Engineer: The target is acylphosphatase from Rhodobacterales: MQVTEEFVLEGKLGSADLSPWLLRHAGKLGLAIALRVQTDERLEMTLSGAPDLLDAMEMGCLLGPYDIWVDSVARIRSGCRNGG

The starting design is a 94-residue minibinder: SEREKIIEKFWRFIEEYLAEQLERILEEAGEMSEEELRESLRRLARKGERLKEKLKSIARSSSFASPWGLKKFMRIIFELADNDRLAELLRELQ

A model of the two together, with the target as the first chain:
């Protein structure tokens, strides 16, 4: 089963390296990703995939690239429960 | 068991990572108001709790139940973090 969630990252996110890093992470996990909003302190993205892999993505985001400070990750599930 | 050793090493990595993040906050504390410092420490504490909670959830997950699946997960995290400490931990698990 695949679900869709909004991920909201907050922290010191002004590095140009963050977006490529997120795309690589999602790609390696097999998650669909769409980057929506990015500022120096906030990034919003949509992720779709298996729930366990979304958990792994959250953990990777919290650890982040070495020089990028991710303070928190918020997840909002889109309620994709249609079974088909 | 091999699975328990993998989870324990990841747990220790999380604790070392949080300690390092705490030190970085304290190094900048003189440039922060007391309220800013307190909020930074609260955010780090919440982040640490979330990381440990996610590790427990992943450890119980059917997708990562085997030591093989858990090693695959750690390899993915290592590649994403681009972190020498995670790379060393992964080599120790091989």
């Amino acid at each position: 089963m695949q679900v869709t969630e909004e991920f909201v990252l907050e922290g010191k996110l002004g590095s140009a390296d963050l977006s490529p890093w997120l795309l690589r992470h999602a790609g390696k996990l097999g998650l669909a990703i769409a980057l929506r909003v990015q500022t120096d302190e906030r990034l919003e993205m949509t992720l779709s995939g298996a729930p366990d892999l979304l958990d792994a993505m959250e953990m990777g985001c919290l650890l982040g690239p070495y020089d990028i400070w991710v303070d928190s990750v918020a997840r909002i599930r889109s309620g994709c429960r249609n079974g088909g | 068991s091999e699975r328990e050793k993998i989870i324990e090493k990841f747990w220790r990595f999380i604790e070392e990572y949080l300690a390092e993040q705490l030190e970085r906050i304290l190094e900048e504390a003189g440039e922060m108001s007391e309220e800013e410092l307190r909020e930074s420490l609260r955010r780090l504490a919440r982040k640490g709790e979330r990381l440990k909670e996610k590790l427990k959830s992943i450890a119980r997950s059917s997708s990562f139940a085997s030591p093989w699946g858990l090693k695959k997960f750690m390899r993915i995290i290592f590649e994403l973090a681009d972190n020498d400490r995670l790379a060393e931990l992964l080599r120790e698990l091989q």

How does it sit?

Analyst: All structures and binding outcomes here are computed, not measured. The binder's first helix lies against target Met59, Leu63 and Trp69. Its second covers target Leu62 and forms salt bridges with Asp55, Glu58 and Asp71. The following loop reaches target Asp52, while the third helix and the loop beyond meet target Lys28, Leu29 and Trp21.

Engineer: Any binding benefit from Phe64Tyr, in the loop after the binder's second helix?

Analyst: None. It's a predicted liability. Both rings rest against target Asp52, and tyrosine adds a hydrogen bond to its backbone, so the contacts don't explain the loss.

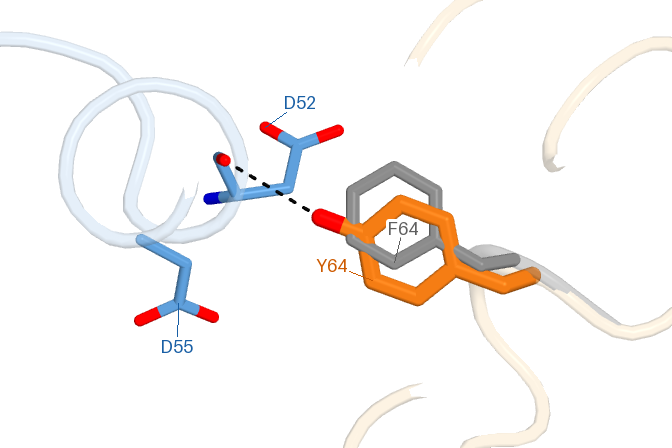
Phe64Tyr beside target Asp52 and Asp55, with the old binder overlaid on the new pose, the old side chain gray, the new orange and target residues blue. Only one of the repeated predictions is pictured each time, with dashes for its possible hydrogen bonds; the description keeps to bonds found in a majority of the models.

Engineer: How does binding shift, if at all, with Ser57Pro in the second helix plus Leu80Phe after the third?

Analyst: It shifts sharply downward in the prediction, with no reliable bound arrangement. Binder Ser57 has no steady target contact, while Leu80 touches target Trp21 and His25 and hydrogen-bonds to Trp21 through its backbone. Proline may disrupt the helix, but neither mutation can be singled out.

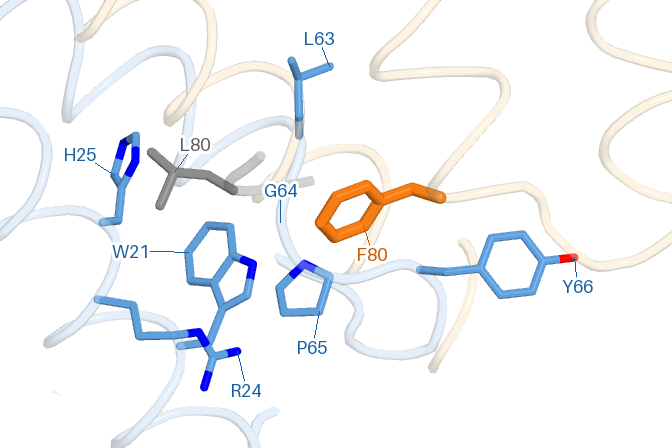
Leu80Phe overlaid on the earlier pose, near target Trp21, His25 and Pro65.

Engineer: What happens to affinity with Gln21Arg in the first helix and Ser63Arg in the loop after the second?

Analyst: Predicted affinity rises, and this mutant becomes the working design. Binder position 21 keeps its contact with target Trp69. At 63, a hydrogen bond to target Asp52 gives way to a salt bridge and packing against Asp52 and Leu53. Binder Ser57 also gains a hydrogen bond to target Asp55. A positive charge plausibly suits this acidic patch, though the gain belongs to the pair.

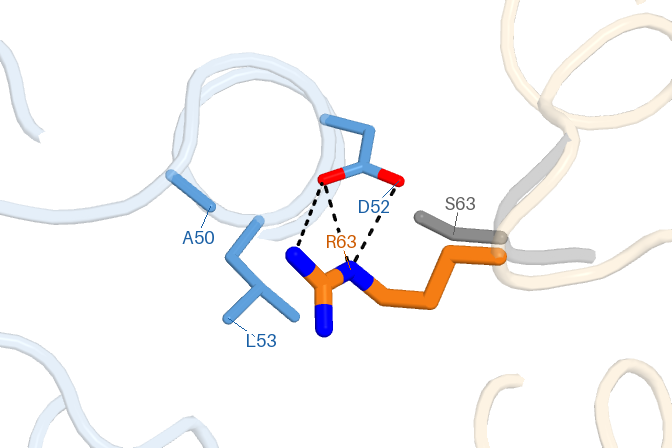
Ser63Arg beside target Ala50, Asp52 and Leu53.

Engineer: Would you expect Leu51Glu, in the second helix, to help the binder engage?

Analyst: No, it should hinder engagement severely. Leucine lies against target Met59, Leu62 and Leu63. Glutamate loses Met59, and other contacts rearrange. Burying a charge in this hydrophobic patch is probably costly.

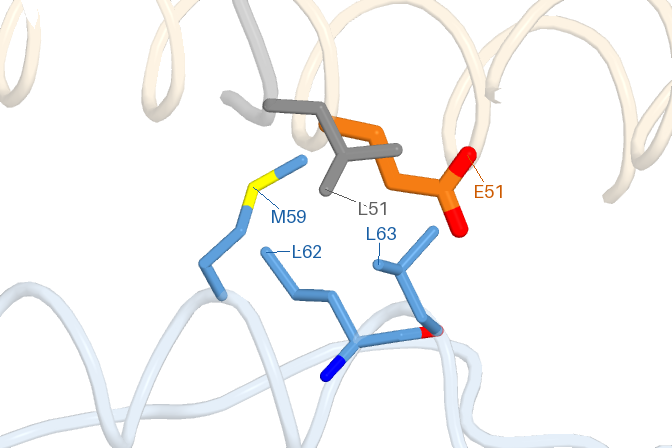
Leu51Glu beside target Met59, Leu62 and Leu63.

Engineer: Any benefit from Leu51Pro?

Analyst: None. It's a major predicted liability, leaving no dependable pose. Proline likely sacrifices leucine's hydrophobic packing and, lacking a backbone amide hydrogen, destabilizes the helix.

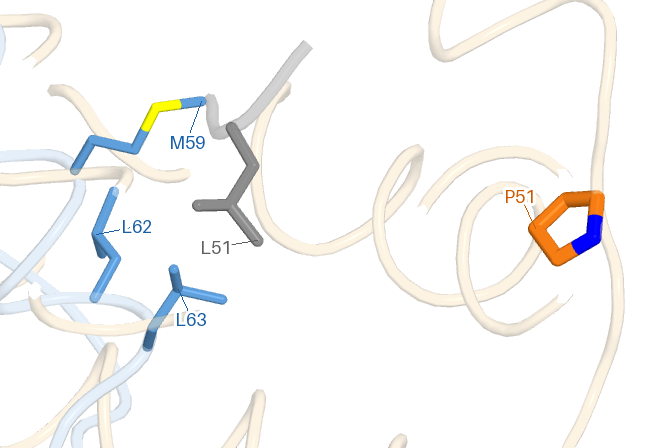
Leu51Pro overlaid on the earlier pose, near target Met59, Leu62 and Leu63.

Engineer: How does binding shift with Ile58His, further along that helix?

Analyst: Predicted binding shifts far downward. Isoleucine sits against target Asp55 and Ala56, whereas the mutant can't be placed with confidence. A polar ring may fit poorly where a branched hydrocarbon sits.

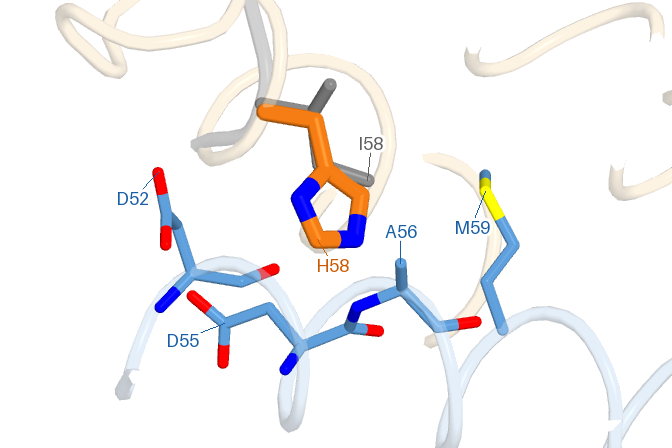
Ile58His overlaid on the earlier pose, near target Asp55 and Ala56.

Engineer: What happens to affinity with Leu55Val, also in the second helix?

Analyst: Modelled affinity falls. Either side chain only grazes target Met59, but binder Leu80 loses its packing on target Trp21. The effect may be indirect, with leucine better supporting the binder's own fold.

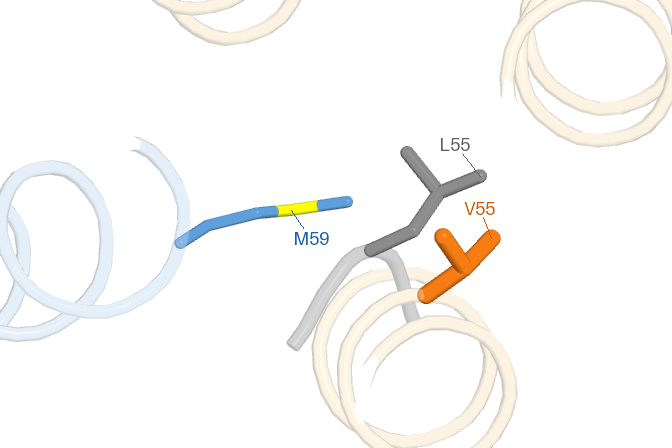
Leu55Val beside target Met59.

Engineer: Would you expect Arg24Trp, in the first helix, to help together with Ile58Lys?

Analyst: No, they should hinder engagement greatly. Tryptophan keeps arginine's contact with target Trp69 and adds Tyr66. Lysine forms salt bridges with target Asp52 and Asp55 but leaves Ala56, and binder Ser57 and Ser61 lose their hydrogen bonds to those aspartates. The new bridges may not repay what they displace, though either mutation could be responsible.

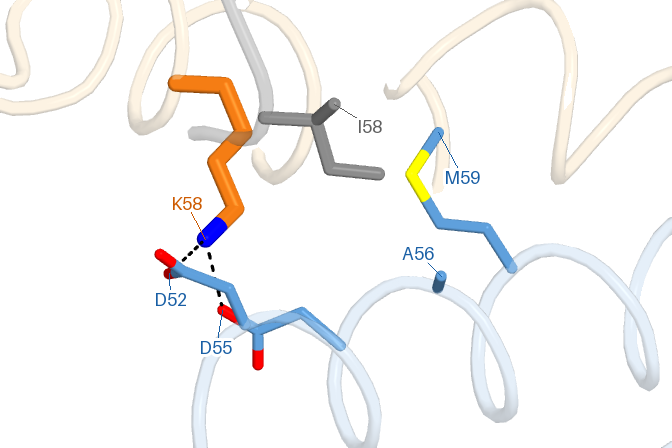
Ile58Lys beside target Asp52, Asp55 and Ala56.

Engineer: Any benefit from Lys47Glu, in the second helix?

Analyst: None. The predicted loss is large, and no trustworthy pose emerges. Lysine lies along target Leu62 and hydrogen-bonds to the backbone of Leu62 and Val70. Glutamate cannot donate those bonds, and nearby target Asp71 may repel it.

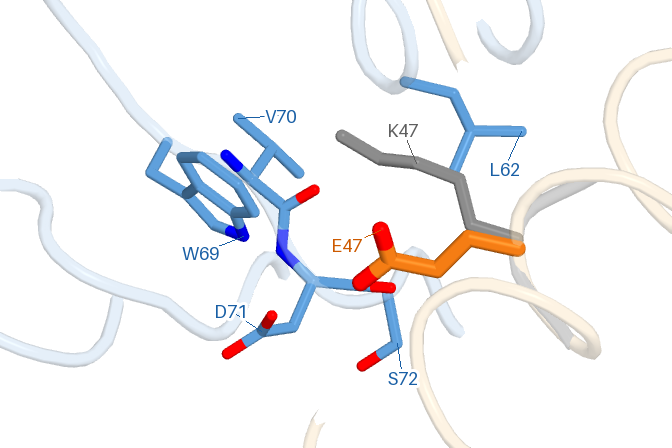
Lys47Glu overlaid on the earlier pose, near target Leu62, Val70 and Asp71.

Engineer: Can you tell me how binding shifts with Leu80Pro?

Analyst: It shifts upward in the prediction, so the mutation joins the working design. Proline gives up the hydrogen bond to target Trp21 and the contact with His25, but still touches Trp21 and now reaches Gly60, Leu63, Gly64 and Pro65. Its compact ring seems to suit the surface around those glycines, and a loop can accommodate proline more readily than a helix.

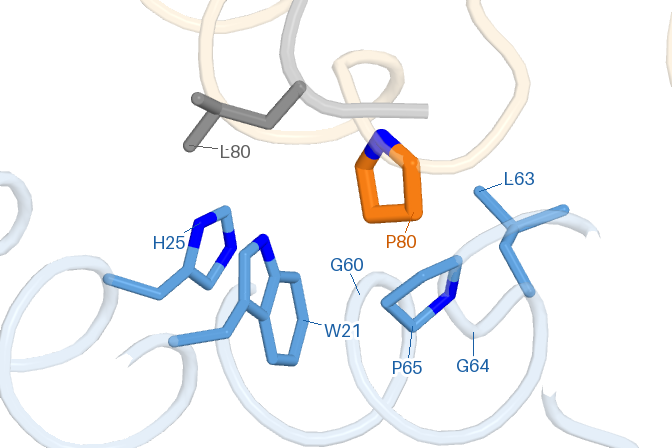
Leu80Pro near target Trp21, Gly60, Leu63, Gly64 and Pro65, with the old binder overlaid on the new pose.

Engineer: What happens to affinity when Leu55Lys is introduced?

Analyst: Computed affinity falls steeply. Lysine, like leucine, only brushes target Met59, yet binder Phe78 comes off that methionine and binder Pro80 loses target Gly60 and Leu63. As with valine, this suggests that leucine helps position other parts of the binder.

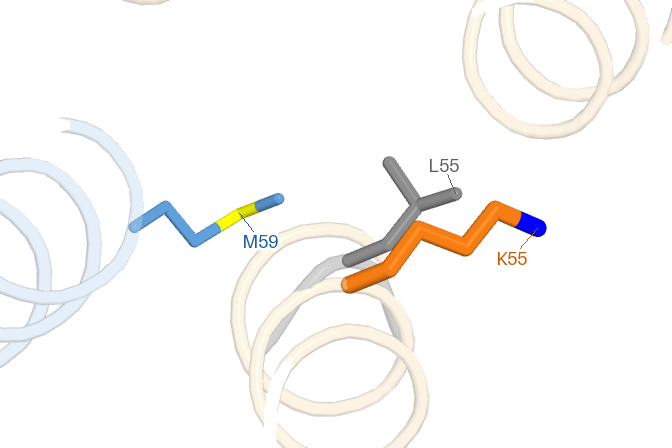
Leu55Lys beside target Met59.

Engineer: Would you expect Arg21Trp to help?

Analyst: No, it should hinder engagement. Both side chains lean on target Trp69, but binder Ile25 loses its own contact there. The bulky ring may crowd out its neighbor.

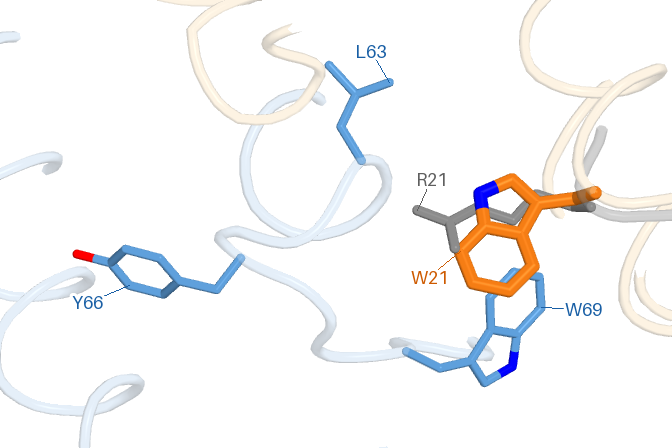
Arg21Trp beside target Leu63, Tyr66 and Trp69.

Engineer: Any benefit from Arg24Glu with Lys47Asp?

Analyst: None. They're a severe predicted liability, and the binder's placement becomes uncertain. They remove the arginine resting on target Trp69 and the lysine bonding to the target backbone. That echoes Lys47Glu, although aspartate's share isn't isolated.

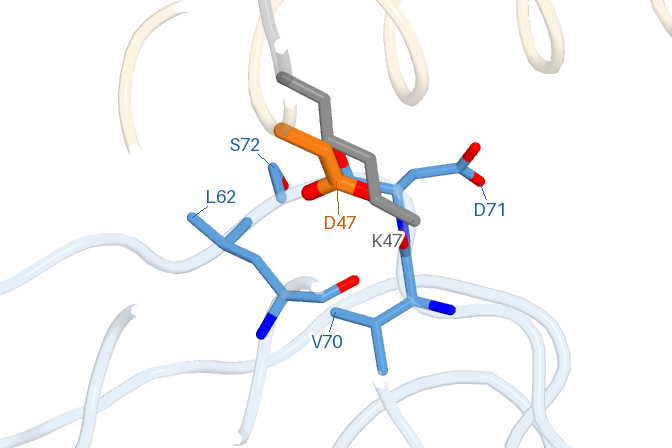
Lys47Asp overlaid on the earlier pose, near target Leu62, Val70 and Asp71.

Engineer: How does binding shift when Leu55Lys comes with Phe73Val, in the third helix?

Analyst: Predicted binding shifts downward. In the working design, phenylalanine presses against target Leu29, whereas valine only skims Leu29 and Ala56. Binder position 55 still hardly reaches target Met59, and binder Phe78 and Pro80 lose the same contacts as with Leu55Lys alone. The drop is milder than for that mutant, so valine may partly compensate.

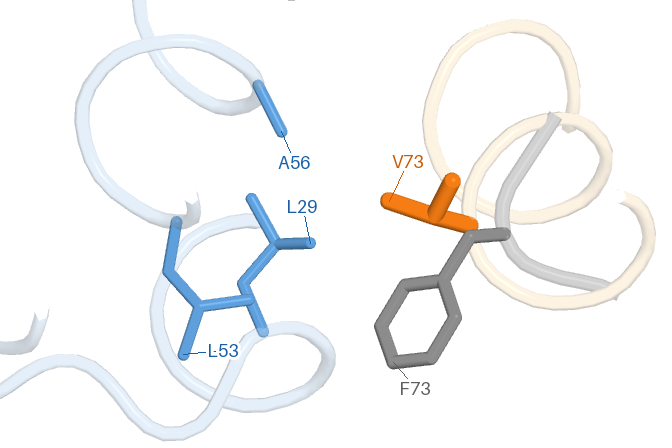
Phe73Val beside target Leu29, Leu53 and Ala56.

Engineer: What happens to affinity with Arg24Lys and Pro80Met?

Analyst: It is predicted to fall a long way. Lysine makes only glancing contact with target Tyr66 and Trp69, where arginine packs against Trp69. Methionine keeps target Trp21 and Gly60 and adds His25, but loses Leu63, Gly64 and Pro65. Looser packing at either site could contribute.

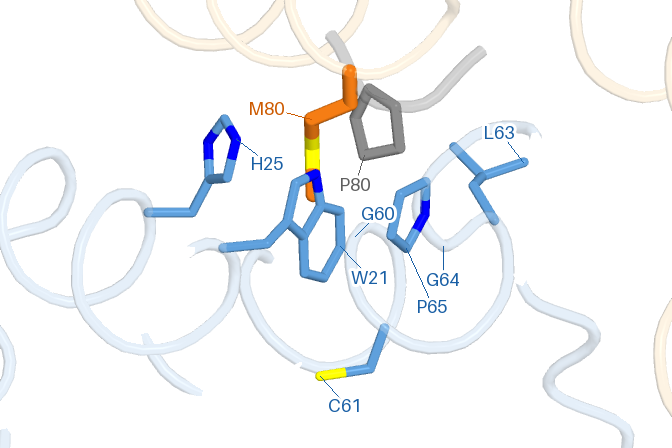
Pro80Met beside target Trp21, His25, Gly60 and Pro65.

Engineer: Would you expect Phe78Ile, in the third helix, to help?

Analyst: No, it should weaken engagement. Phenylalanine covers target Met59 and Leu63, while isoleucine scarcely reaches Leu63. Binder Pro80 also loses target Gly60, Leu63 and Gly64, so the aromatic ring may help seat the adjoining loop.

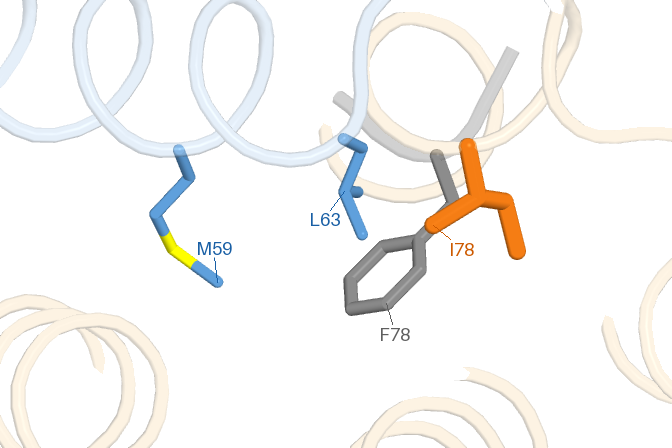
Phe78Ile beside target Met59 and Leu63.

Engineer: Which design comes out best overall?

Analyst: The one carrying Gln21Arg, Ser63Arg and Leu80Pro, which has a confidently modelled interface and is predicted to bind far better than the start: SEREKIIEKFWRFIEEYLAERLERILEEAGEMSEEELRESLRRLARKGERLKEKLKSIARSSRFASPWGLKKFMRIIFEPADNDRLAELLRELQ

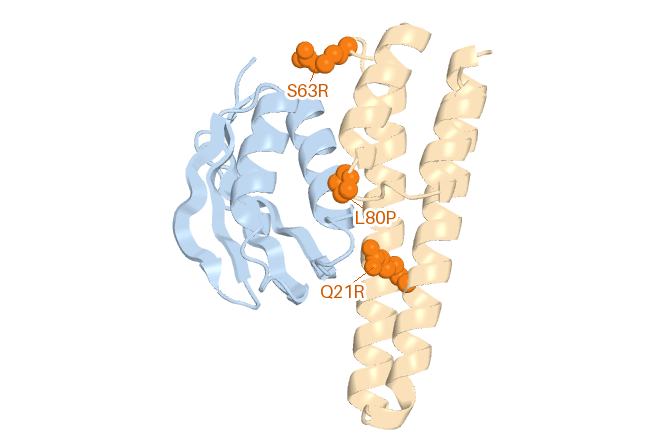
The final complex, with the target pale blue, the binder pale orange and side chains that differ from the start as orange spheres.

Engineer: So what does this target want from a binder?

Analyst: The predictions favor hydrophobic cover over target Met59, Leu62 and Leu63, supplied by binder Leu51 and Phe78, with binder Ile58 against target Ala56 and binder Leu55 as likely structural support. They favor a hydrogen-bond donor, binder Lys47, facing the target backbone, and a compact proline at binder position 80 beside target Trp21.

Around that center, binder Arg43, Arg50, Lys54 and Arg63 pair with the target's acidic residues, while binder Arg21, Arg24 and Ile25 lie against target Trp69.

The predictions argue against proline or a negative charge at binder position 51, an acid at 47, polar replacements at 58, valine or lysine at 55, tryptophan at 21, and trading the ring at 78 for isoleucine. An added hydrogen bond or salt bridge is no guarantee of better predicted binding, particularly when existing packing is lost.